# Shaping a helical minibinder against a protein arginine phosphatase

The target is a bacterial low molecular weight protein arginine phosphatase: MELLRVLFVCTGNICRSPMAEGLARHHAVRRGIPLSCASAGVGARSDLPASENGVQALRAKGVDIAEHRSQRIDGAQIEWADLIVAMEEEHRLAVREIPESTGKSVVLLSEWAGERPLGPGITDPIGGSPAEYARTADEIEGYIKRALARL

The starting design is a 71-residue minibinder: HHHHHHHELRKKLENMTLEEVLELQKKLDNKMDSFVENKSLSAEEKHKLVIKAYKKYIIVHNRAQEMIMKQ

Predicted starting complex, target first:
């Protein structure tokens, strides 16, 4: 039974949005919440793996995203989604330039968690250390858990 | 281990204009296309080179957006 279809969006679809997708899927299953998750990038090339530091950060949490392959956001994915969750304000703005987004709910991850944004969003850990990826994964997980608790 | 954390690229970007950053972004995009089209490379070699360039492309993109958002 599909209750909610969620599309997570960042720039390259190899760092933040694959982590958000994996964490949301994992925690929804554990909570018995019917959630269908996908992710895409506003500047993505297709068919690239998630960053190794992101894969390892999620593996430490018992979440496996090793099979993730990047994709560019398109109208079909937007039409599929009930909710679009952007990692940063720039991603929300980019989604709004796509005609199929008209009338769709597009929120920052913090807003989905029930919080007011205090800045542009989740900082991209790309090019960073394993510790930076782990901190980003923790931040995303915290928002995911709070968002799921609200459903 | 990529212990440099793209330090050299980030430092270079700090000294560039938005026009120069956007041009670098375009060059990296073209470079990825050139790897894909290179008949002398195996599929595995192409994939590795594209991933490496793609990480740089995203770093450059993030800098460009940072500069645009400050305007």
């Amino acid at each position: 039974m599909e209750l909610l279809r969620v599309l997570f969006v960042c720039t390259g679809n190899i760092c933040r949005s694959p982590m958000a997708e994996g964490l949301a899927r994992h925690h929804a299953v554990r909570r018995g919440i019917p959630l269908s998750c996908a992710s895409a990038g506003v500047g993505a090339r297709s068919d690239l793996p998630a960053s190794e530091n992101g894969v390892q950060a999620l593996r430490a949490k018992g979440v496996d995203i090793a099979e993730h392959r990047s994709q560019r956001i398109d109208g079909a994915q937007i039409e599929w989604a009930d909710l679009i969750v952007a990692m940063e304000e720039e991603h929300r703005l980019a989604v709004r330039e796509i005609p199929e987004s008209t009338g769709k709910s597009v929120v920052l991850l913090s807003e989905w968690a029930g919080e007011r944004p205090l800045g542009p969003g989740i900082t991209d850990p790309i090019g960073g250390s394993p510790a930076e990826y782990a901190r980003t994964a923790d931040e995303i997980e915290g928002y995911i858990k709070r968002a799921l608790a609200r459903l | 281990h990529h212990h440099h954390h793209h330090h050299e690229l980030r430092k270079k970007l700090e000294n560039m204009t938005l026009e120069e950053v956007l041009e670098l972004q375009k060059k990296l995009d073209n470079k990825m296309d050139s790897f894909v089209e290179n008949k002398s490379l195996s599929a595995e070699e192409k994939h590795k080179l594209v991933i490496k360039a793609y990480k740089k492309y995203i770093i450059v993109h993030n800098r460009a957006q940072e500069m645009i958002m400050k305007q």

The site consists mostly of target loops, including Thr11 to Ile14, Gly43 to Ser51 and Asp124 to Ser129, with Glu90 on a nearby helix. The binder's first helix meets the last of these loops, its second faces the target's Arg45, and its third runs across the site. Every structure and binding effect described here is computed, not measured.

Each step mutates the binder and compares it with the baseline, the best design so far.

## The Ile126 loop and Arg45

Step 1 combines Arg10Lys and Lys55His. Arg10 hydrogen-bonds to the backbone of the target's Ile126, and Lys55 packs against that same residue. The pair makes for a better predicted binder and becomes the baseline. Lys10 keeps the hydrogen bond, while His55 touches the target's Ile14 and Ser51 as well as Ile126. The ring may fill this space better than a slender lysine, though neither mutation is tested alone.

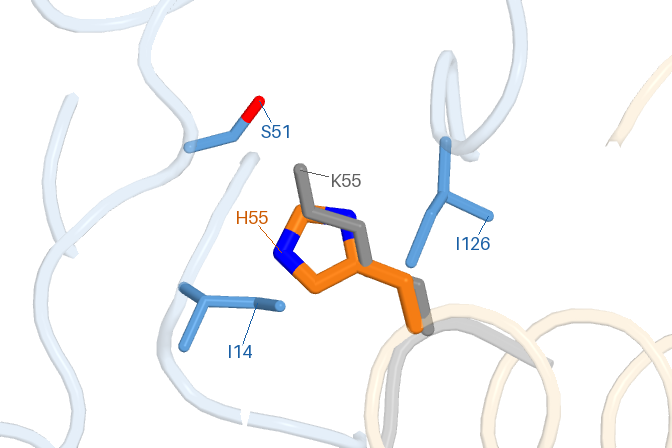
Lys55His beside target Ile14, Ser51 and Ile126, with the old side chain gray, the new one orange and target residues blue. In every panel, a dashed line is a polar contact in that particular model; the text goes by what most predictions agree on, which may be fewer bonds.

Step 2 makes His3Tyr and Met32Glu. His3 rests on the target's Ser129, and Met32 on its Arg45. The model predicts impaired binding, so the baseline stands. Tyr3 spreads across target Gly128 to Pro130, and Glu32 forms a salt bridge with Arg45, but the binder's Asp29 loses its backbone hydrogen bond to that arginine. With Asp29 and Asp33 already there, another acid may compete more than it helps.

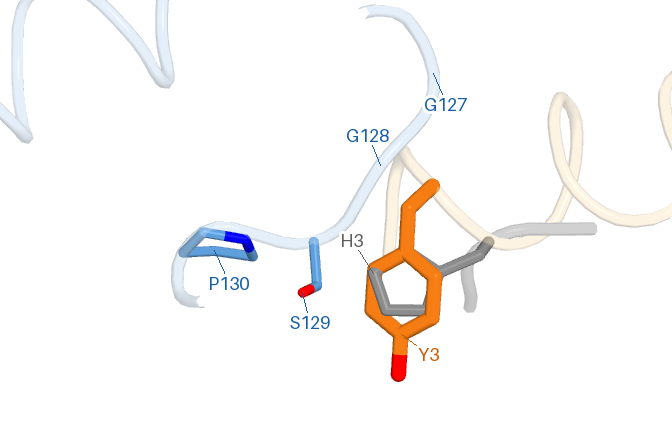
His3Tyr near target Gly127, Gly128, Ser129 and Pro130.

## Along the third helix

Step 3 makes His55Lys and Gln65Met, replacing side chains that touch the target's Ile14, Ser51 and Ile126 and its Glu90, respectively. Predicted binding falls sharply, and both are discarded. The binder adopts a different pose, with Lys55 forming salt bridges to target Glu2 and Asp82, and Met65 making no lasting contact. Since the starting design holds the original site with Lys55, lysine alone is an unlikely explanation.

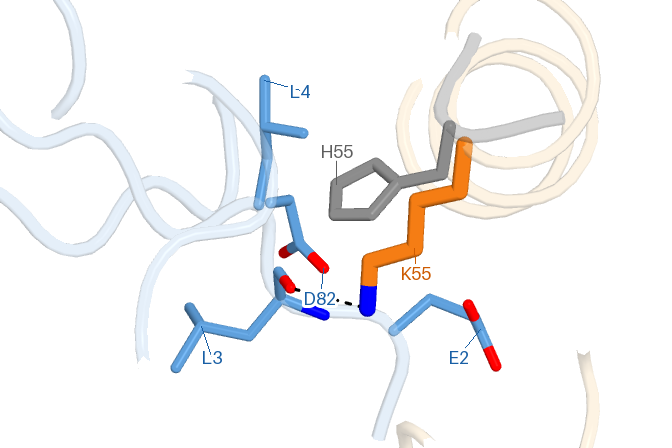
His55Lys near target Glu2, Leu3, Leu4 and Asp82, with the old binder laid onto the new pose.

Step 4 pairs His3Tyr with Gln65Arg, at positions touching the target's Ser129 and Glu90. The variant should bind about as avidly as the baseline, which is retained. Tyr3 again covers Gly128 to Pro130. Arg65 packs against Glu90 without forming a salt bridge, so the opposite charges seem to add little.

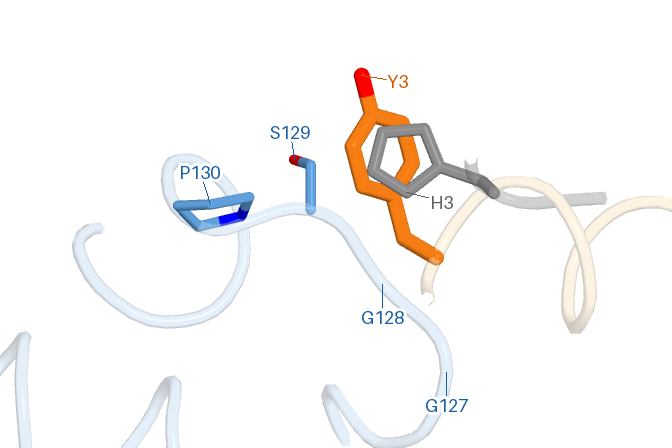
His3Tyr alongside the target loop from Gly127 to Pro130.

Step 5 makes Ile51Ala and His61Asn. Ile51 lies against the target's Pro49, while His61 packs on its Thr11 and hydrogen-bonds to its Glu90. The result is probably a worse binder, and is set aside. Ala51 only grazes target Leu48, and Asn61 only grazes Thr11, with no bond to Glu90. Although the binder's His47 picks up Pro49, both replacements appear too short for their positions.

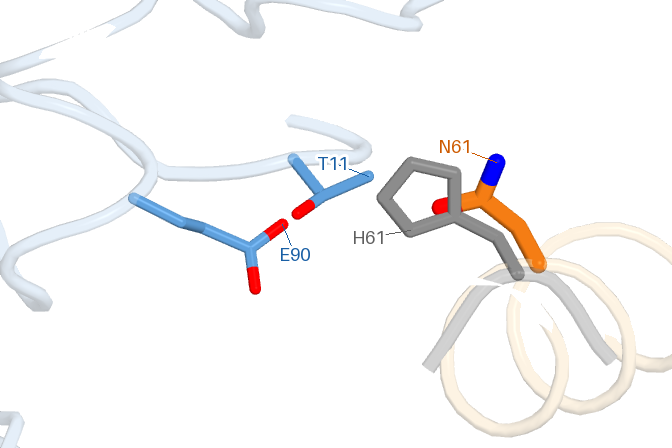
His61Asn beside target Thr11 and Glu90.

Step 6 makes His55Thr and Ile58Val. His55 spans the target's Ile14, Ser51 and Ile126, and Ile58 touches its Gly12 and Ile126. These mutations decrease predicted affinity and are dropped. Thr55 retains only Ile126, and Val58 trades Gly12 for Thr11. The smaller side chains probably fill the space between the loops less well, despite a new contact between binder Met69 and target Leu93.

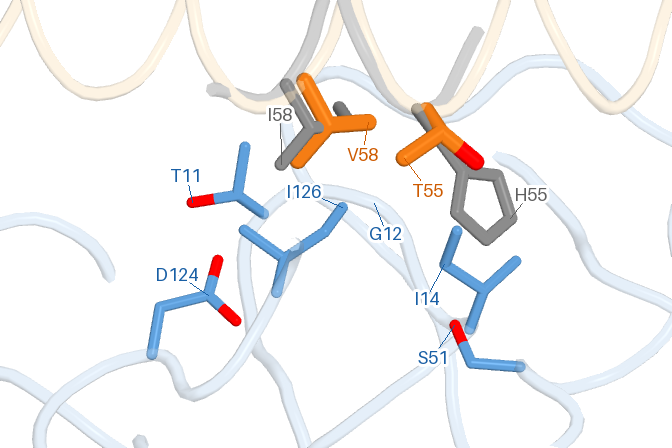
Ile58Val and His55Thr among target Thr11, Gly12, Ile14, Ser51, Asp124 and Ile126.

## Around Gly43 and Arg45

Step 7 combines His3Tyr with Tyr57Trp. His3 touches the target's Ser129, whereas Tyr57 scarcely reaches its Gly43. Together they yield a better predicted binder, the new baseline. Tyr3 covers Gly128 and Ser129, Trp57 settles on Gly43, and the binder's Ile58 gains contact with target Ile14. Glycine leaves backbone exposed, which plausibly suits a broad indole ring. Tyr3 brought no net gain with earlier partners, which points toward Trp57 without isolating it.

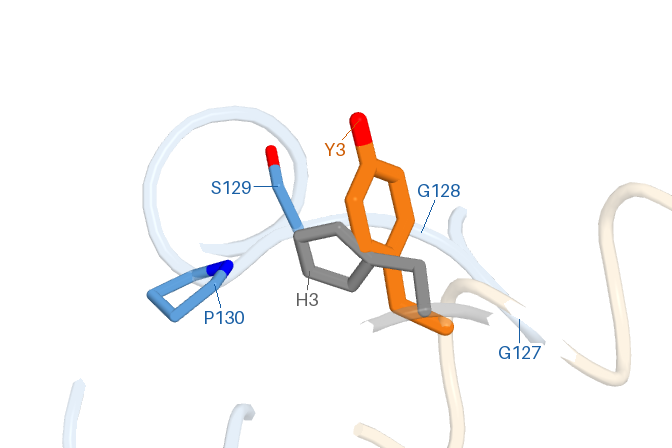
His3Tyr with target Gly127, Gly128, Ser129 and Pro130.

Step 8 makes His1Asn and Met32Glu. His1 has no persistent target contact, and Met32 packs against the target's Arg45. The model reports severely impaired binding, and neither is kept. Asn1 remains free of the target. Glu32 again pairs with Arg45, but now both the Asp29 backbone hydrogen bond and the Asp33 salt bridge disappear. The new ion pair seems to cost more than it supplies.

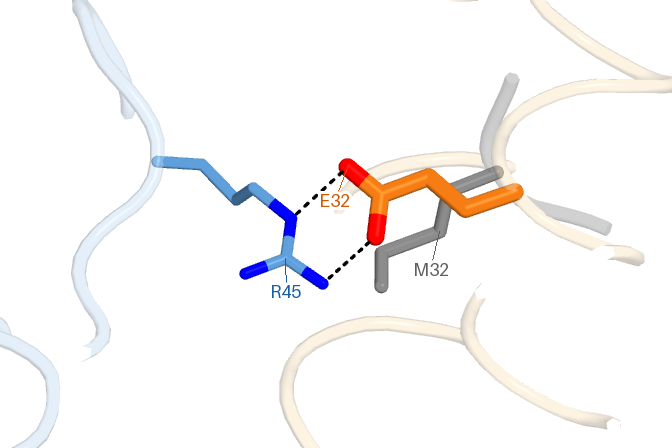
Met32Glu beside target Arg45.

Step 9 makes Met32Gln and Trp57Gln, at the positions covering the target's Arg45 and Gly43. Predicted binding drops steeply, leaving the baseline in place. The variant cannot be placed on the target with confidence, so no new contacts can be assigned. Exchanging largely nonpolar side chains for polar amides may remove too much packing.

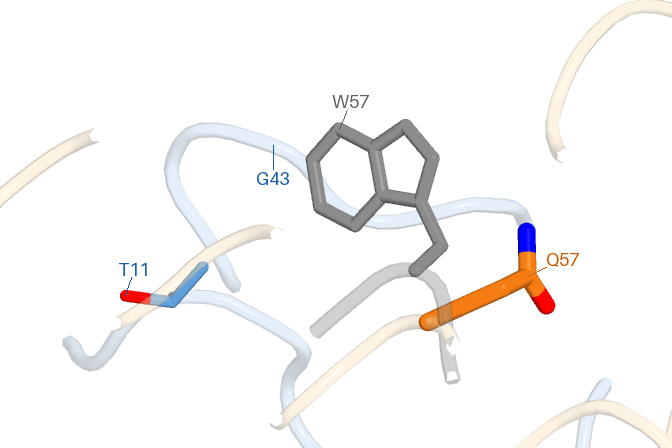
Trp57Gln near target Thr11 and Gly43, with the variant laid onto the earlier design's pose.

## The Thr11 loop and its neighbours

Step 10 makes Tyr3Phe and His61Phe. Tyr3 lies on the target's Gly128 and Ser129, and His61 links its Thr11 and Glu90. The variant should bind less avidly than the baseline and is not adopted. Phe3 keeps its contacts and adds Pro130. Phe61 still packs on Thr11 but cannot hydrogen-bond to Glu90, which is the likelier cost.

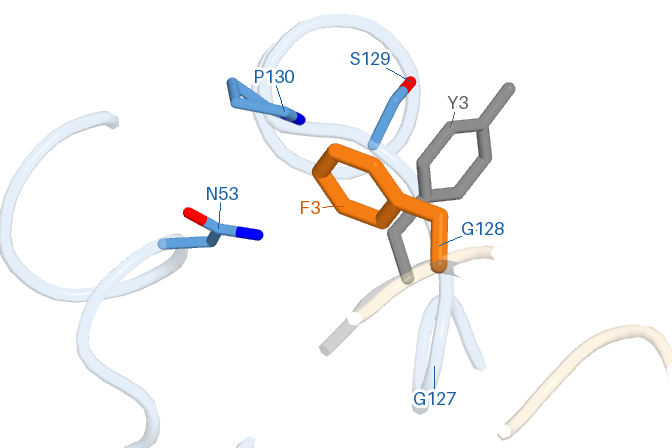
Tyr3Phe near target Asn53 and Gly127 to Pro130.

Step 11 makes Asp29Gln and His61Leu. Asp29 holds the target's Arg45 through a salt bridge and a backbone hydrogen bond, and His61 engages Thr11 and Glu90. This is probably a much worse binder, and the baseline stays. Neutral Gln29 merely brushes Arg45, while Leu61 keeps only Thr11. Losing polar anchors on separate helices could explain the size of the effect.

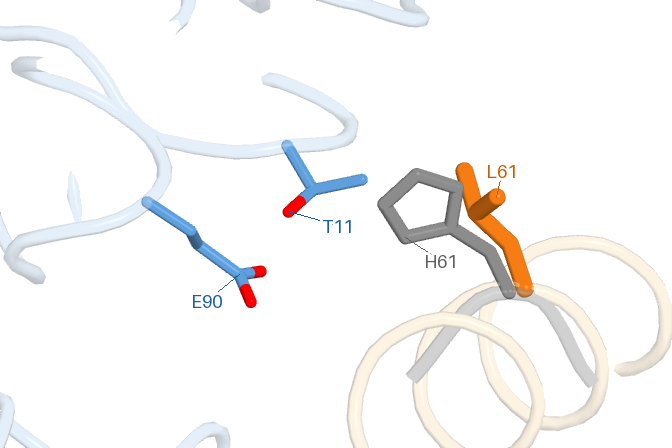
His61Leu next to target Thr11 and Glu90.

Step 12 makes Tyr54Phe and Trp57Leu. Tyr54 sits among the target's Gly12, Ile14, Ala44, Arg45 and Leu48, hydrogen-bonding to the backbones of Gly12 and Arg45, while Trp57 covers Gly43. Computed affinity decreases greatly, and the pair is rejected. Phe54 preserves the packing but lacks the hydroxyl for those bonds, and Leu57 finds no stable contact. The pose shifts, and binder Ile58 leaves Ile14. Either mutation could be responsible.

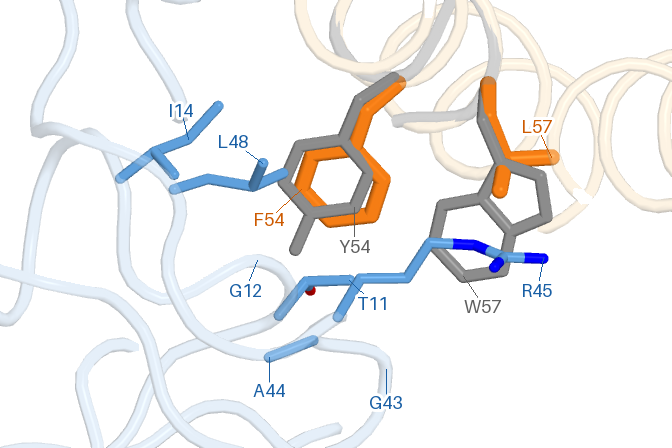
Tyr54Phe and Trp57Leu among target Thr11, Gly12, Ile14, Gly43, Ala44, Arg45 and Leu48.

## From Asp124 to Ser129

Step 13 makes Asp29Phe and Asn62Phe. Asp29 binds the target's Arg45, and Asn62 hydrogen-bonds to its Asp124. The pair makes for a far worse predicted binder and is abandoned. No reliable pose emerges. Bulky nonpolar rings presumably suit these charged partners poorly, since they cannot reproduce the polar side-chain interactions.

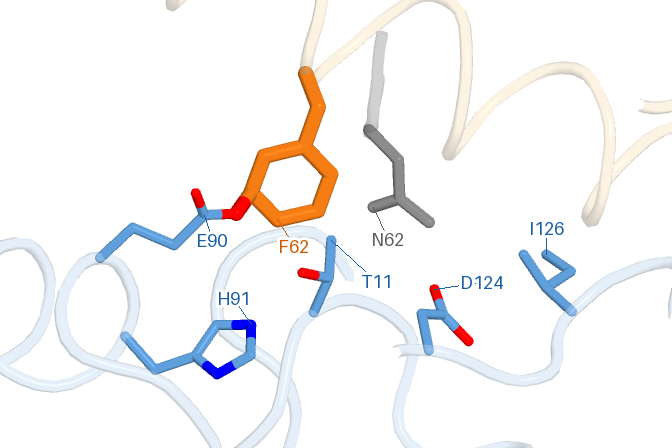
Asn62Phe near target Thr11, Glu90, His91, Asp124 and Ile126.

Step 14 makes Trp57His and Ile59Gln, replacing residues that rest on the target's Gly43 and Ile126. The model indicates strongly impaired binding, so the baseline is unchanged. His57 makes no steady contact, while Gln59 still touches Ile126. On the first helix, Tyr3 loses target Gly128 and Lys10 loses its hydrogen bond to Ile126. A smaller ring and a more polar side chain may together loosen the binder's seating.

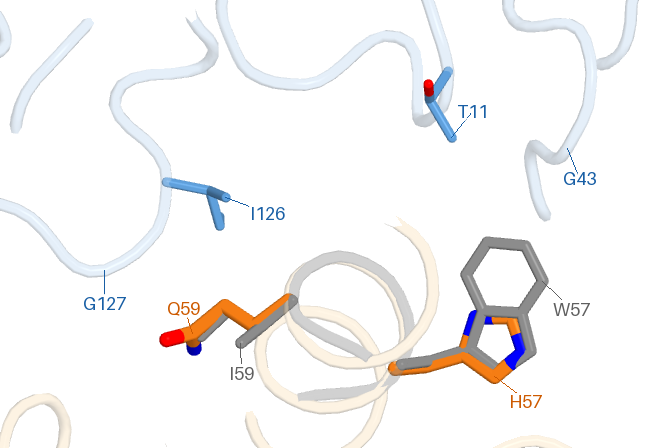
Ile59Gln and Trp57His near target Thr11, Gly43, Ile126 and Gly127.

Step 15 makes His6Phe and His7Gln. His6 packs on the target's Gly127, and His7 has no consistent partner. Predicted binding rises, and this variant becomes the baseline. Phe6 stays on Gly127, while Gln7 gains a hydrogen bond to its backbone. A flat ring and a flexible amide plausibly complement the exposed glycine, although their contributions cannot be separated.

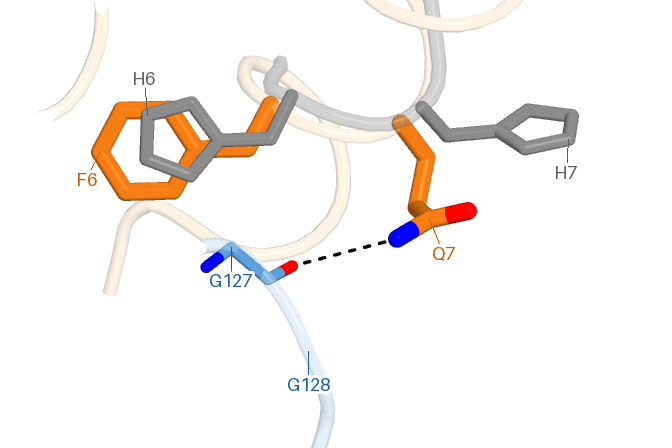
His6Phe and His7Gln beside target Gly127 and Gly128.

Step 16 makes Tyr3Leu and Met32His. Tyr3 covers the target's Gly128 and Ser129, and Met32 lies along its Arg45. The variant should bind less avidly than the baseline, so it is passed over. Leu3 retains both contacts and His32 adds a hydrogen bond to Arg45, but binder Gln7 loses its bond to Gly127. That loss may matter, though the contacts do not settle the cause.

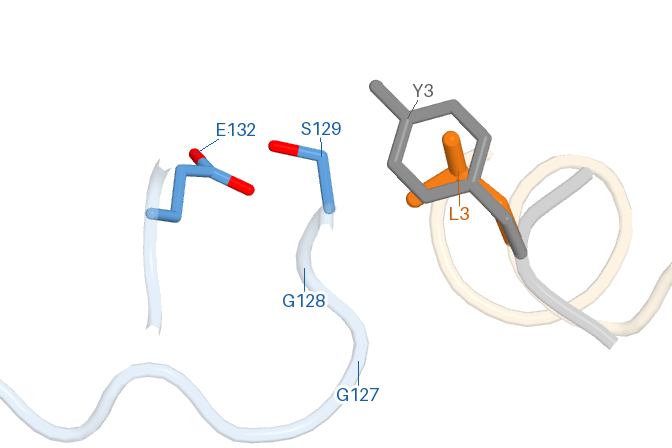
Tyr3Leu near target Gly127, Gly128, Ser129 and Glu132.

Step 17 makes Asp33Thr and Ile58Met. Asp33 forms a salt bridge with the target's Arg45, and Ile58 packs against its Gly12, Ile14 and Ile126. The outcome is probably a worse binder, and neither mutation is carried forward. Thr33 offers Arg45 only a hydrogen bond, and Met58 trades Ile14 for Thr11. Binder Trp57 and Asn62 gain packing on Thr11 and Asp124, while Tyr54 loses target Ala44. The lost charge pairing and altered fit likely outweigh the gains.

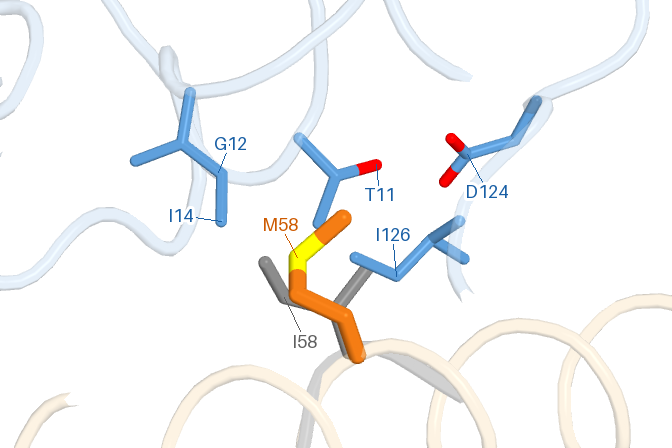
Ile58Met among target Thr11, Gly12, Ile14, Asp124 and Ile126.

## What the target asks of a binder

The best design comes from step 15 and carries His3Tyr, His6Phe, His7Gln, Arg10Lys, Lys55His and Tyr57Trp. It has a confidently modelled interface and is predicted to bind far better than the start.

Its sequence is: HHYHHFQELKKKLENMTLEEVLELQKKLDNKMDSFVENKSLSAEEKHKLVIKAYHKWIIVHNRAQEMIMKQ

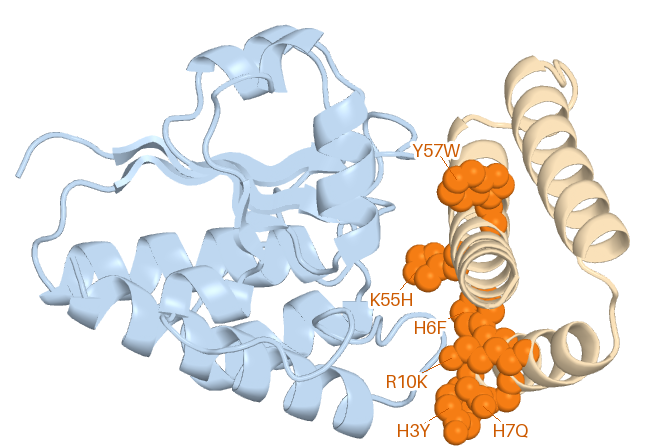
The final complex, with the target pale blue, the binder pale orange and side chains that differ from the start as orange spheres.

Because mutations come in pairs, preferences at single positions remain inferences. On the binder's third helix, the predictions favor Tyr54 with its hydroxyl bonded to target backbone, a broad Trp57 over Gly43, and His55, Ile58 and Ile59 around the target's Ile126. Nonpolar Val50 and Ile51 cover target Leu48 and Pro49, while His61 and Asn62 supply hydrogen bonds to target Glu90 and Asp124.

At the target's Arg45, they favor acids at binder positions 29 and 33 with methionine at 32. Along its Ile126 to Ser129 loop, they favor aromatic rings at positions 3 and 6 and hydrogen-bond donors at 7 and 10.

The predictions argue against shrinking the packing residues of the third helix, replacing polar anchors with nonpolar groups, or crowding Arg45 with another acid. A new contact appears worthwhile chiefly when the existing ones survive it.